# Side-chain edits in a minibinder against an ArnR1-like protein

The target is an archaeal ArnR1-like winged helix-turn-helix domain-containing protein.

Target sequence: MSGRRIMQRSRWELILDILGVISDEGRRAKKTRIMKKAYLDWWSFEKYFAKLQERGFVEKIEDPAVGTIYGLTERGKDLQGRLKDVGAILQ

Starting binder sequence: PDIDAMTDDELKRYLSDQLSEALDGWLGLTPEAKRGPSPAAIAAHRRRLLRTLADIARIMEERRRQ

Predicted starting complex, target first:
Amino acid sequence: MSGRRIMQRSRWELILDILGVISDEGRRAKKTRIMKKAYLDWWSFEKYFAKLQERGFVEKIEDPAVGTIYGLTERGKDLQGRLKDVGAILQ
Amino acid sequence: PDIDAMTDDELKRYLSDQLSEALDGWLGLTPEAKRGPSPAAIAAHRRRLLRTLADIARIMEERRRQ
Repeated sequence: MSGRRIMQRSRWELILDILGVISDEGRRAKKTRIMKKAYLDWWSFEKYFAKLQERGFVEKIEDPAVGTIYGLTERGKDLQGRLKDVGAILQ
Repeated sequence: PDIDAMTDDELKRYLSDQLSEALDGWLGLTPEAKRGPSPAAIAAHRRRLLRTLADIARIMEERRRQ
């Protein structure tokens, strides 16, 4: 990710980055890995992450081999796609 | 706001802020959303977000034609 994007992000960009990390991890993302790859402090990350779960964009998956991981729901994939499209326009 | 008077950079900033505001409403990050969302409220916020996304696409396309 570009340094400019990481330092100064609009709220929609932060949301898109979180969704992107989860998508890139292929339904195997641990919560702390998502936070680190999205470049967010714990408090900010938990705020957005909790709401994304609550609104049905991110789902919790209990995997016997690796423990608690996360994936995008179909609604999460839809939101990601829409934000990507608009992001390309606003670049 | 007078969109026609904005530079391209000003317009993109304005539209980016509008998108962030729509997402805040839908994610329930506003004070009035402290209680859990009802299905009707979720649908209303989703419709507002979709309208915002469509408006951004339309406005930027119109600007490109200038």

All structures and binding effects here are model predictions, and experiments might show something different.

## Helix 3 and the end of helix 1

Variant 1 applies p.Arg13Lys/p.Leu49Ile/p.Leu53Ala to the starting binder, the first parent sequence, and predicted binding is weaker. In binder helix 3, Leu53 rests against target Arg82 and Val86, whereas alanine only grazes Val86. Ile49 loses the faint contact that leucine makes with target Leu79, and position 13 in helix 1 has no lasting contact either way. Lost nonpolar packing is a likely cause, although no edit is isolated. The parent sequence is kept.

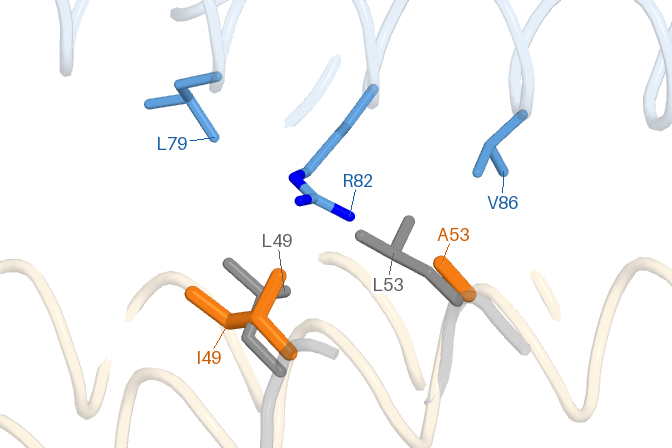
Edits p.Leu49Ile/p.Leu53Ala, with old side chains in gray, new ones in orange, and target Leu79, Arg82 and Val86 in blue. Throughout, dashed lines are the polar contacts of just the one model drawn; some don't hold up in repeat predictions, and the text doesn't count them.

Variant 2, p.Asp24Phe, outperforms the parent sequence in silico. Asp24, in binder helix 1, forms a salt bridge with target Arg11. Phenylalanine still lies against Arg11 and also reaches target Ile15 and Tyr48. Covering these largely nonpolar surfaces appears to outweigh losing both the salt bridge and a hydrogen bond from binder Ser20 to the Arg11 backbone. Phe24 is carried forward.

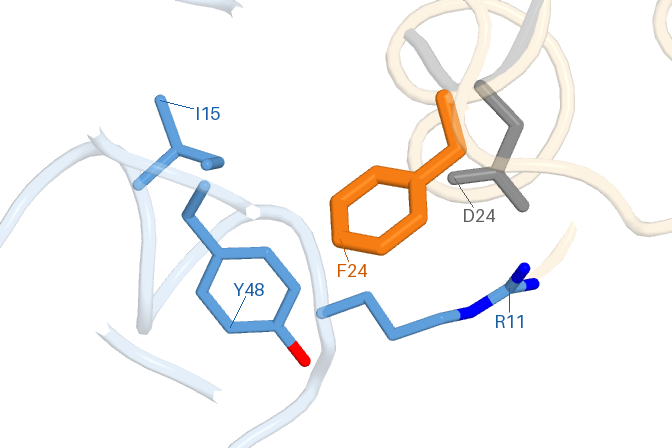
Edit p.Asp24Phe beside target Arg11, Ile15 and Tyr48.

Variant 3, p.Phe24Arg/p.Leu29Tyr/p.Leu53Met, is strongly disfavored by the calculation. It alters the contact residues at positions 24 and 53 along with binder Leu29, a loop residue lying against target Lys47, Tyr48 and Lys51. The binder can no longer be placed reliably, so its new contacts are unknown. Repulsion between binder Arg24 and target Arg11 is plausible, but any of the edits could contribute. None is kept.

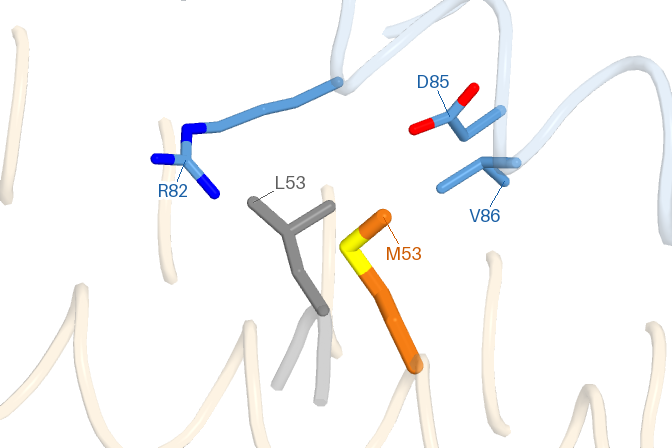
Edit p.Leu53Met with target Arg82, Asp85 and Val86.

In variant 4, p.Leu49Phe, predicted binding is stronger. Leucine at this helix 3 position only brushes target Leu79, while the larger ring settles against both Leu79 and Leu83. Binder Leu19 gives up its own contact with Leu83. Phenylalanine probably fills a hydrophobic space that leucine leaves partly empty, and it joins Phe24 in the parent sequence.

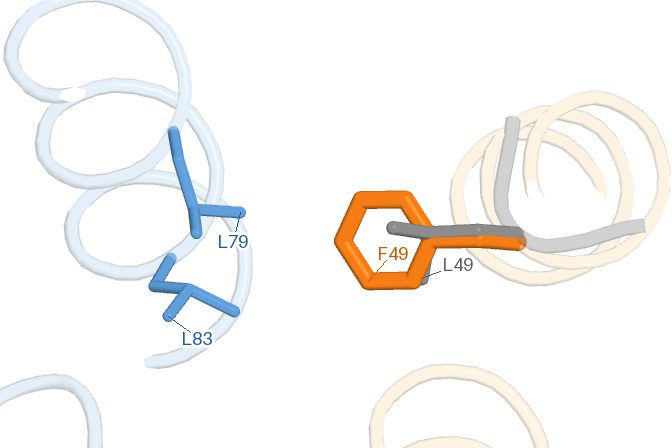
Edit p.Leu49Phe beside target Leu79 and Leu83.

Variant 5, p.Phe24Met, leaves predicted binding essentially unchanged. Methionine keeps the contacts with target Arg11 and Tyr48 but misses Ile15. This suggests that position 24 needs a sizable nonpolar side chain, though not necessarily a ring. The parent sequence retains Phe24.

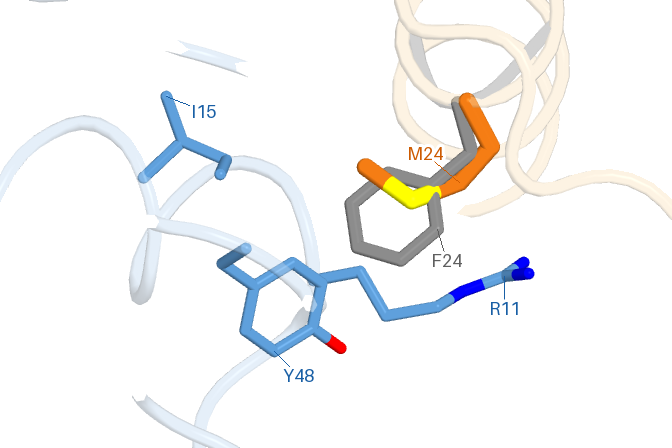
Edit p.Phe24Met with target Arg11, Ile15 and Tyr48.

## The binder's Leu29 loop and helix 3

With variant 6, p.Glu21Ser/p.Leu29Gln/p.Phe49Met, predicted binding is greatly reduced. In helix 1, serine cannot replace the salt bridge from binder Glu21 to target Arg11. Polar Gln29 loses leucine's hold on target Lys47, Tyr48 and Lys51, and Met49 keeps only a glancing contact with target Leu83. Binder Leu23 and Leu27 also part from target Leu83 and Leu52, respectively. The widespread loss of packing probably explains the result, but it cannot be assigned to one edit. All three are discarded.

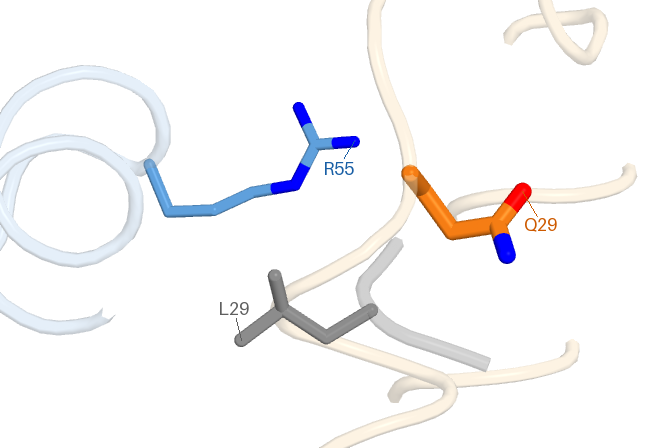
Edit p.Leu29Gln near target Arg55, with the parent binder superimposed on the variant's pose.

Variant 7, p.Ile56Arg, underperforms in silico by a wide margin. Ile56, in binder helix 3, sits against target Val86 and Leu90, and with arginine there the prediction finds no trustworthy binding arrangement. This single edit is enough to cause the loss, probably because a long, charged side chain is costly to bury against aliphatic residues. Ile56 stays.

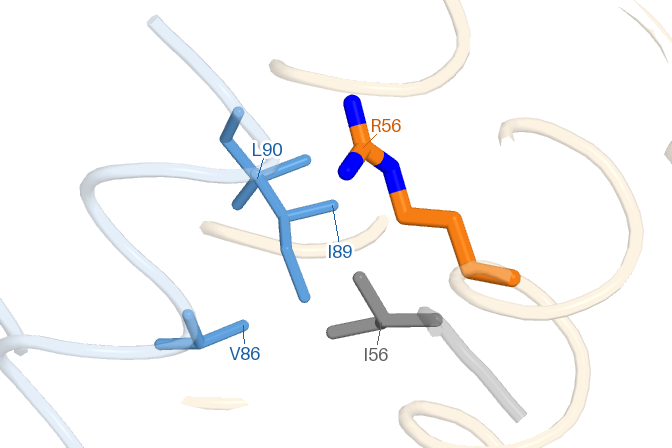
Edit p.Ile56Arg, superimposed on the parent's pose, with target Val86, Ile89 and Leu90.

The calculation neither favors nor disfavors variant 8, p.Arg48Asn. Although position 48 adjoins Phe49 in binder helix 3, neither side chain engages the target steadily. Consecutive residues in a helix point about 100 degrees apart, so neighbors can have very different roles. The edit is not kept.

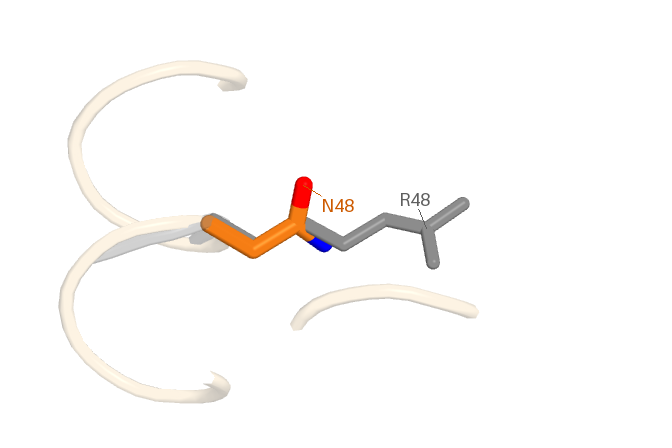
Edit p.Arg48Asn, with no target residue near enough to draw.

Variant 9, p.Phe24Met/p.Leu29Phe/p.Pro31Ala, performs about as well as the parent sequence in silico. Phe29 meets target Lys47, Tyr48 and Lys51 just as leucine does, and Met24 again misses target Ile15. Position 31, in binder helix 2, stays out of the interface, while binder Leu27 loses touch with target Leu52. The tyrosine ring and the hydrocarbon stems of the lysines seem to accept either nonpolar residue at position 29. The parent sequence stands.

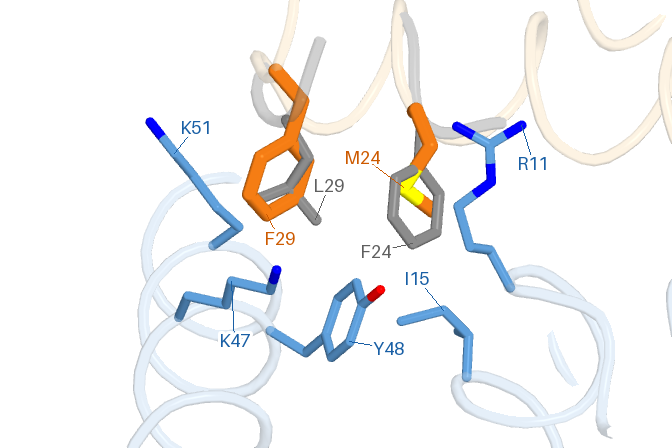
Edits p.Phe24Met/p.Leu29Phe with target Arg11, Ile15, Lys47, Tyr48 and Lys51.

## Along helix 1

For variant 10, p.Asp8Thr, predicted binding is about the same. Neither residue at this early position in binder helix 1 makes a lasting target contact, which may be why removing the charge matters little. The parent sequence keeps Asp8.

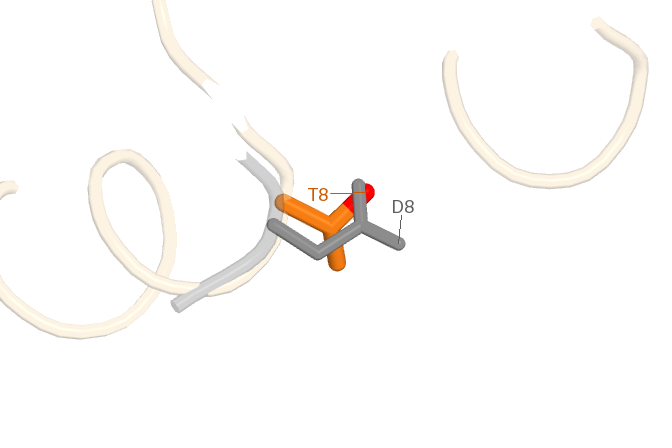
Edit p.Asp8Thr, with no target residue within drawing range.

Variant 11, p.Leu19Ala, shows no clear change in predicted binding. Binder Leu19 touches target Trp12 and Val86, while alanine reaches only Trp12. Binder Ile56 also loses its contact with Val86. Bulk at position 19 appears dispensable even though it lies in the interface. The edit is not adopted.

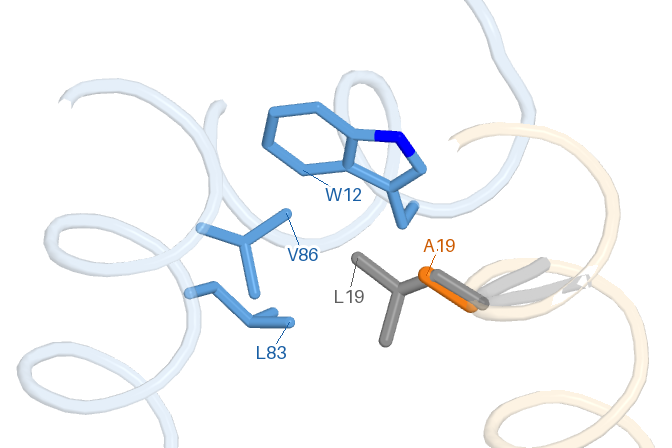
Edit p.Leu19Ala with target Trp12, Leu83 and Val86.

Variant 12 combines p.Pro1Val/p.Leu19Ala/p.Phe24Met and roughly matches the parent sequence in silico. The binder's first residue has no steady partner before or after. Ala19 keeps target Trp12 and Met24 keeps target Arg11 and Tyr48, but they lose Val86 and Ile15, respectively, and binder Ile56 again leaves Val86. These losses seem tolerable even together. None of the edits is carried forward here.

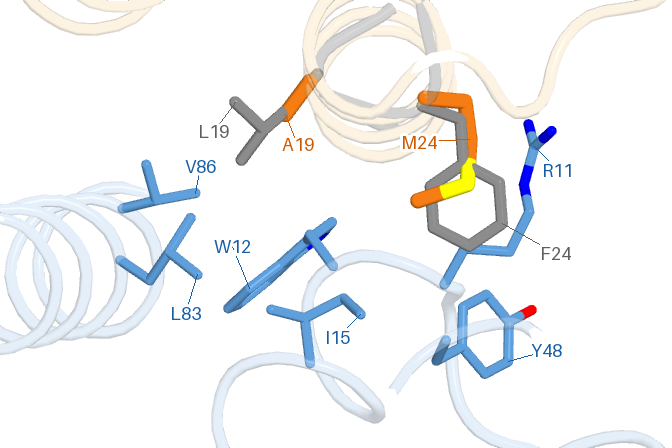
Edits p.Leu19Ala/p.Phe24Met with target Arg11, Trp12, Ile15, Tyr48, Leu83 and Val86.

In variant 13, p.Glu21Lys, predicted binding is effectively unchanged. The charge reversal replaces a salt bridge to target Arg11 with a marginal contact. The bridge apparently contributes little, as is common when water competes for charged groups. This also suggests that its loss is not the main problem in variant 6. Glu21 remains.

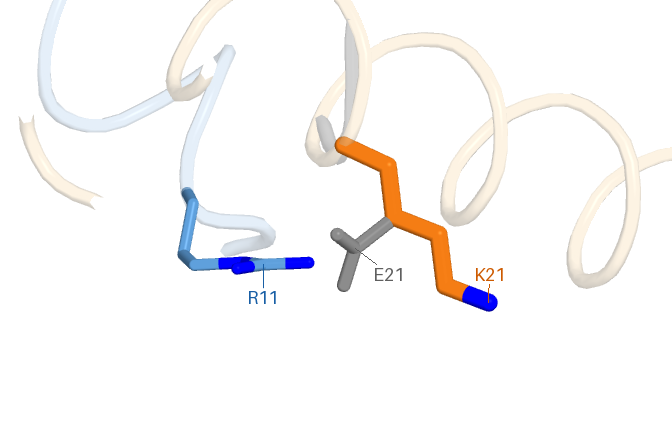
Edit p.Glu21Lys beside target Arg11.

Variant 14, p.Asp8Thr/p.Phe24Met/p.Gly36Asp, is favored by the calculation. Here Met24 reaches target Ile15 as well as Arg11 and Tyr48, as phenylalanine does, and binder Leu27 gains a contact with target Lys51. Position 8 and loop position 36 make no steady target contact before or after. The first two edits are each neutral alone, but p.Gly36Asp is not tested separately, so the gain could come from it or from the combination. The contacts do not settle the matter. All three edits enter the parent sequence.

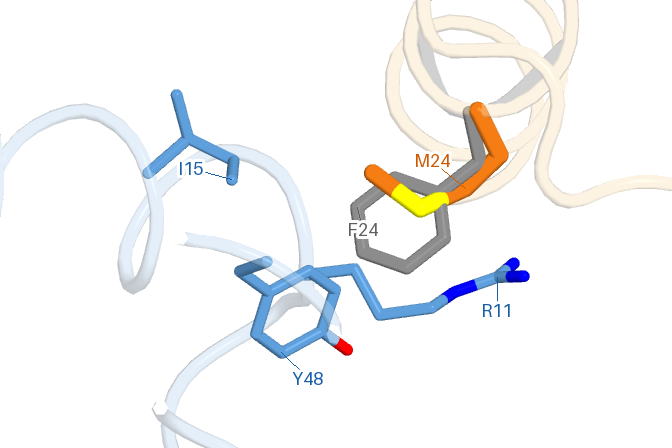
Edit p.Phe24Met in variant 14, with target Arg11, Ile15 and Tyr48.

## Around target Trp12

Variant 15, p.Ser16Glu, is about level with the parent sequence in silico. Ser16, in binder helix 1, hydrogen-bonds to target Ser10 and Trp12, whereas glutamate simply leans on Trp12. Binder Asp17 gains a salt bridge to target Arg11, while binder Ser20 loses the hydrogen bond it makes to the Arg11 backbone in this parent. The gains and losses may offset each other. Ser16 is retained.

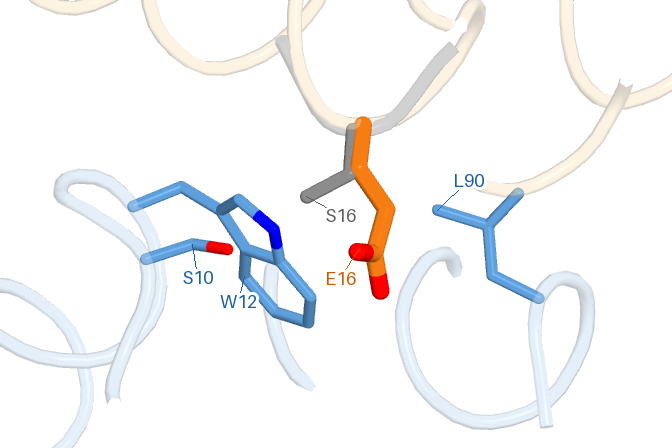
Edit p.Ser16Glu with target Ser10, Trp12 and Leu90.

With variant 16, p.Leu19Phe, predicted binding hardly moves. The ring keeps leucine's contacts with target Trp12 and Val86 and adds Leu83, and binder Met60 gains target Leu90. However, binder Leu23 loses target Leu79, and binder Ile56 loses Val86. The added bulk seems merely to redistribute the packing, and Leu19 stays.

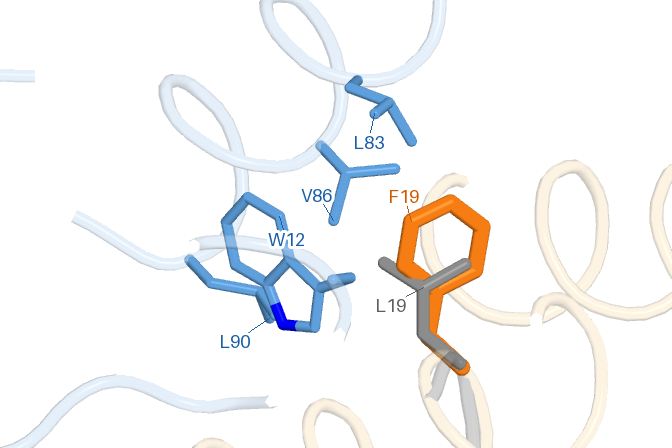
Edit p.Leu19Phe with target Trp12, Leu83, Val86 and Leu90.

Variant 17 applies p.Leu19Ala to the current parent sequence, and the calculation shows no clear preference. Alanine keeps target Trp12, binder positions 19 and 56 both lose target Val86, and binder Met60 gains target Leu90. Alanine, leucine and phenylalanine thus fare alike, suggesting that the site accepts nonpolar residues of many sizes. The edit is not kept.

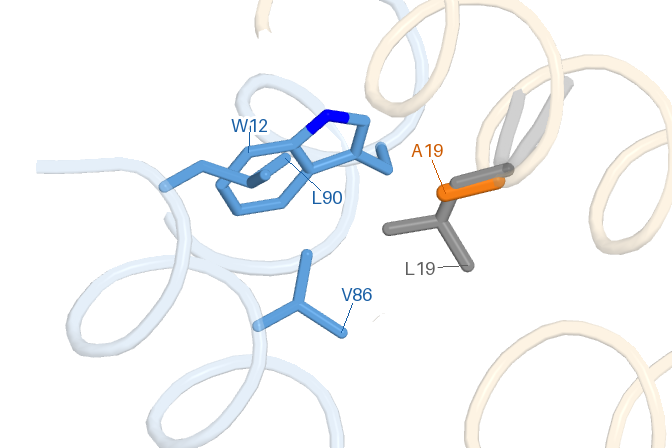
Edit p.Leu19Ala with target Trp12, Val86 and Leu90.

## The interface as a whole

The best design in the series is variant 14, whose predicted binding is much stronger than that of the starting binder. It carries p.Asp8Thr/p.Asp24Met/p.Gly36Asp/p.Leu49Phe, and its interface is modelled with confidence.

Final binder sequence: PDIDAMTTDELKRYLSDQLSEALMGWLGLTPEAKRDPSPAAIAAHRRRFLRTLADIARIMEERRRQ

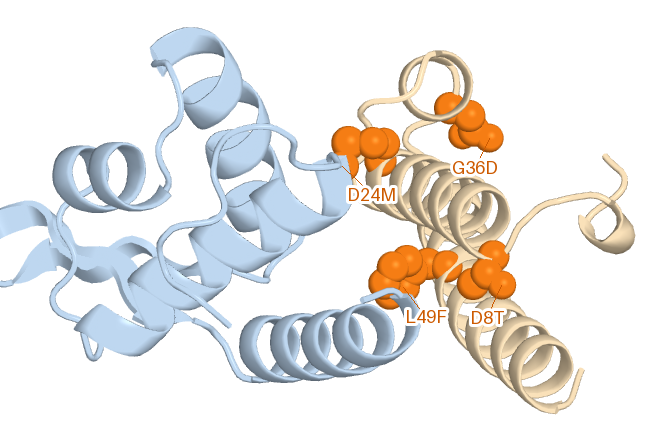
The whole final complex, with the target in pale blue, the binder in pale orange and side chains that differ from the start as orange spheres.

The predictions favor a broad nonpolar face against the target's helices. At binder position 24, they prefer phenylalanine or methionine to aspartate for covering target Arg11, Ile15 and Tyr48. At position 49, they prefer phenylalanine to leucine against target Leu79 and Leu83. At position 56, beside target Val86 and Leu90, they strongly prefer isoleucine to arginine. They also appear to favor leucine at 53 and leucine or phenylalanine at 29, although that evidence comes only from combined edits.

Binder Leu23, Trp26 and Leu27 extend the modelled face over target Ile15, Leu52 and Phe57, while binder Lys12, Leu15 and Met60 cover the target's C-terminal end. These positions are not varied, so their preferences remain untested. There is more freedom in nonpolar size at position 19, in charge at 21 and between serine and glutamate at 16.

Above all, the predictions favor keeping arginine out of position 56. Less certainly, they argue against charge at 24, a polar side chain at 29 and smaller side chains at 49 or 53.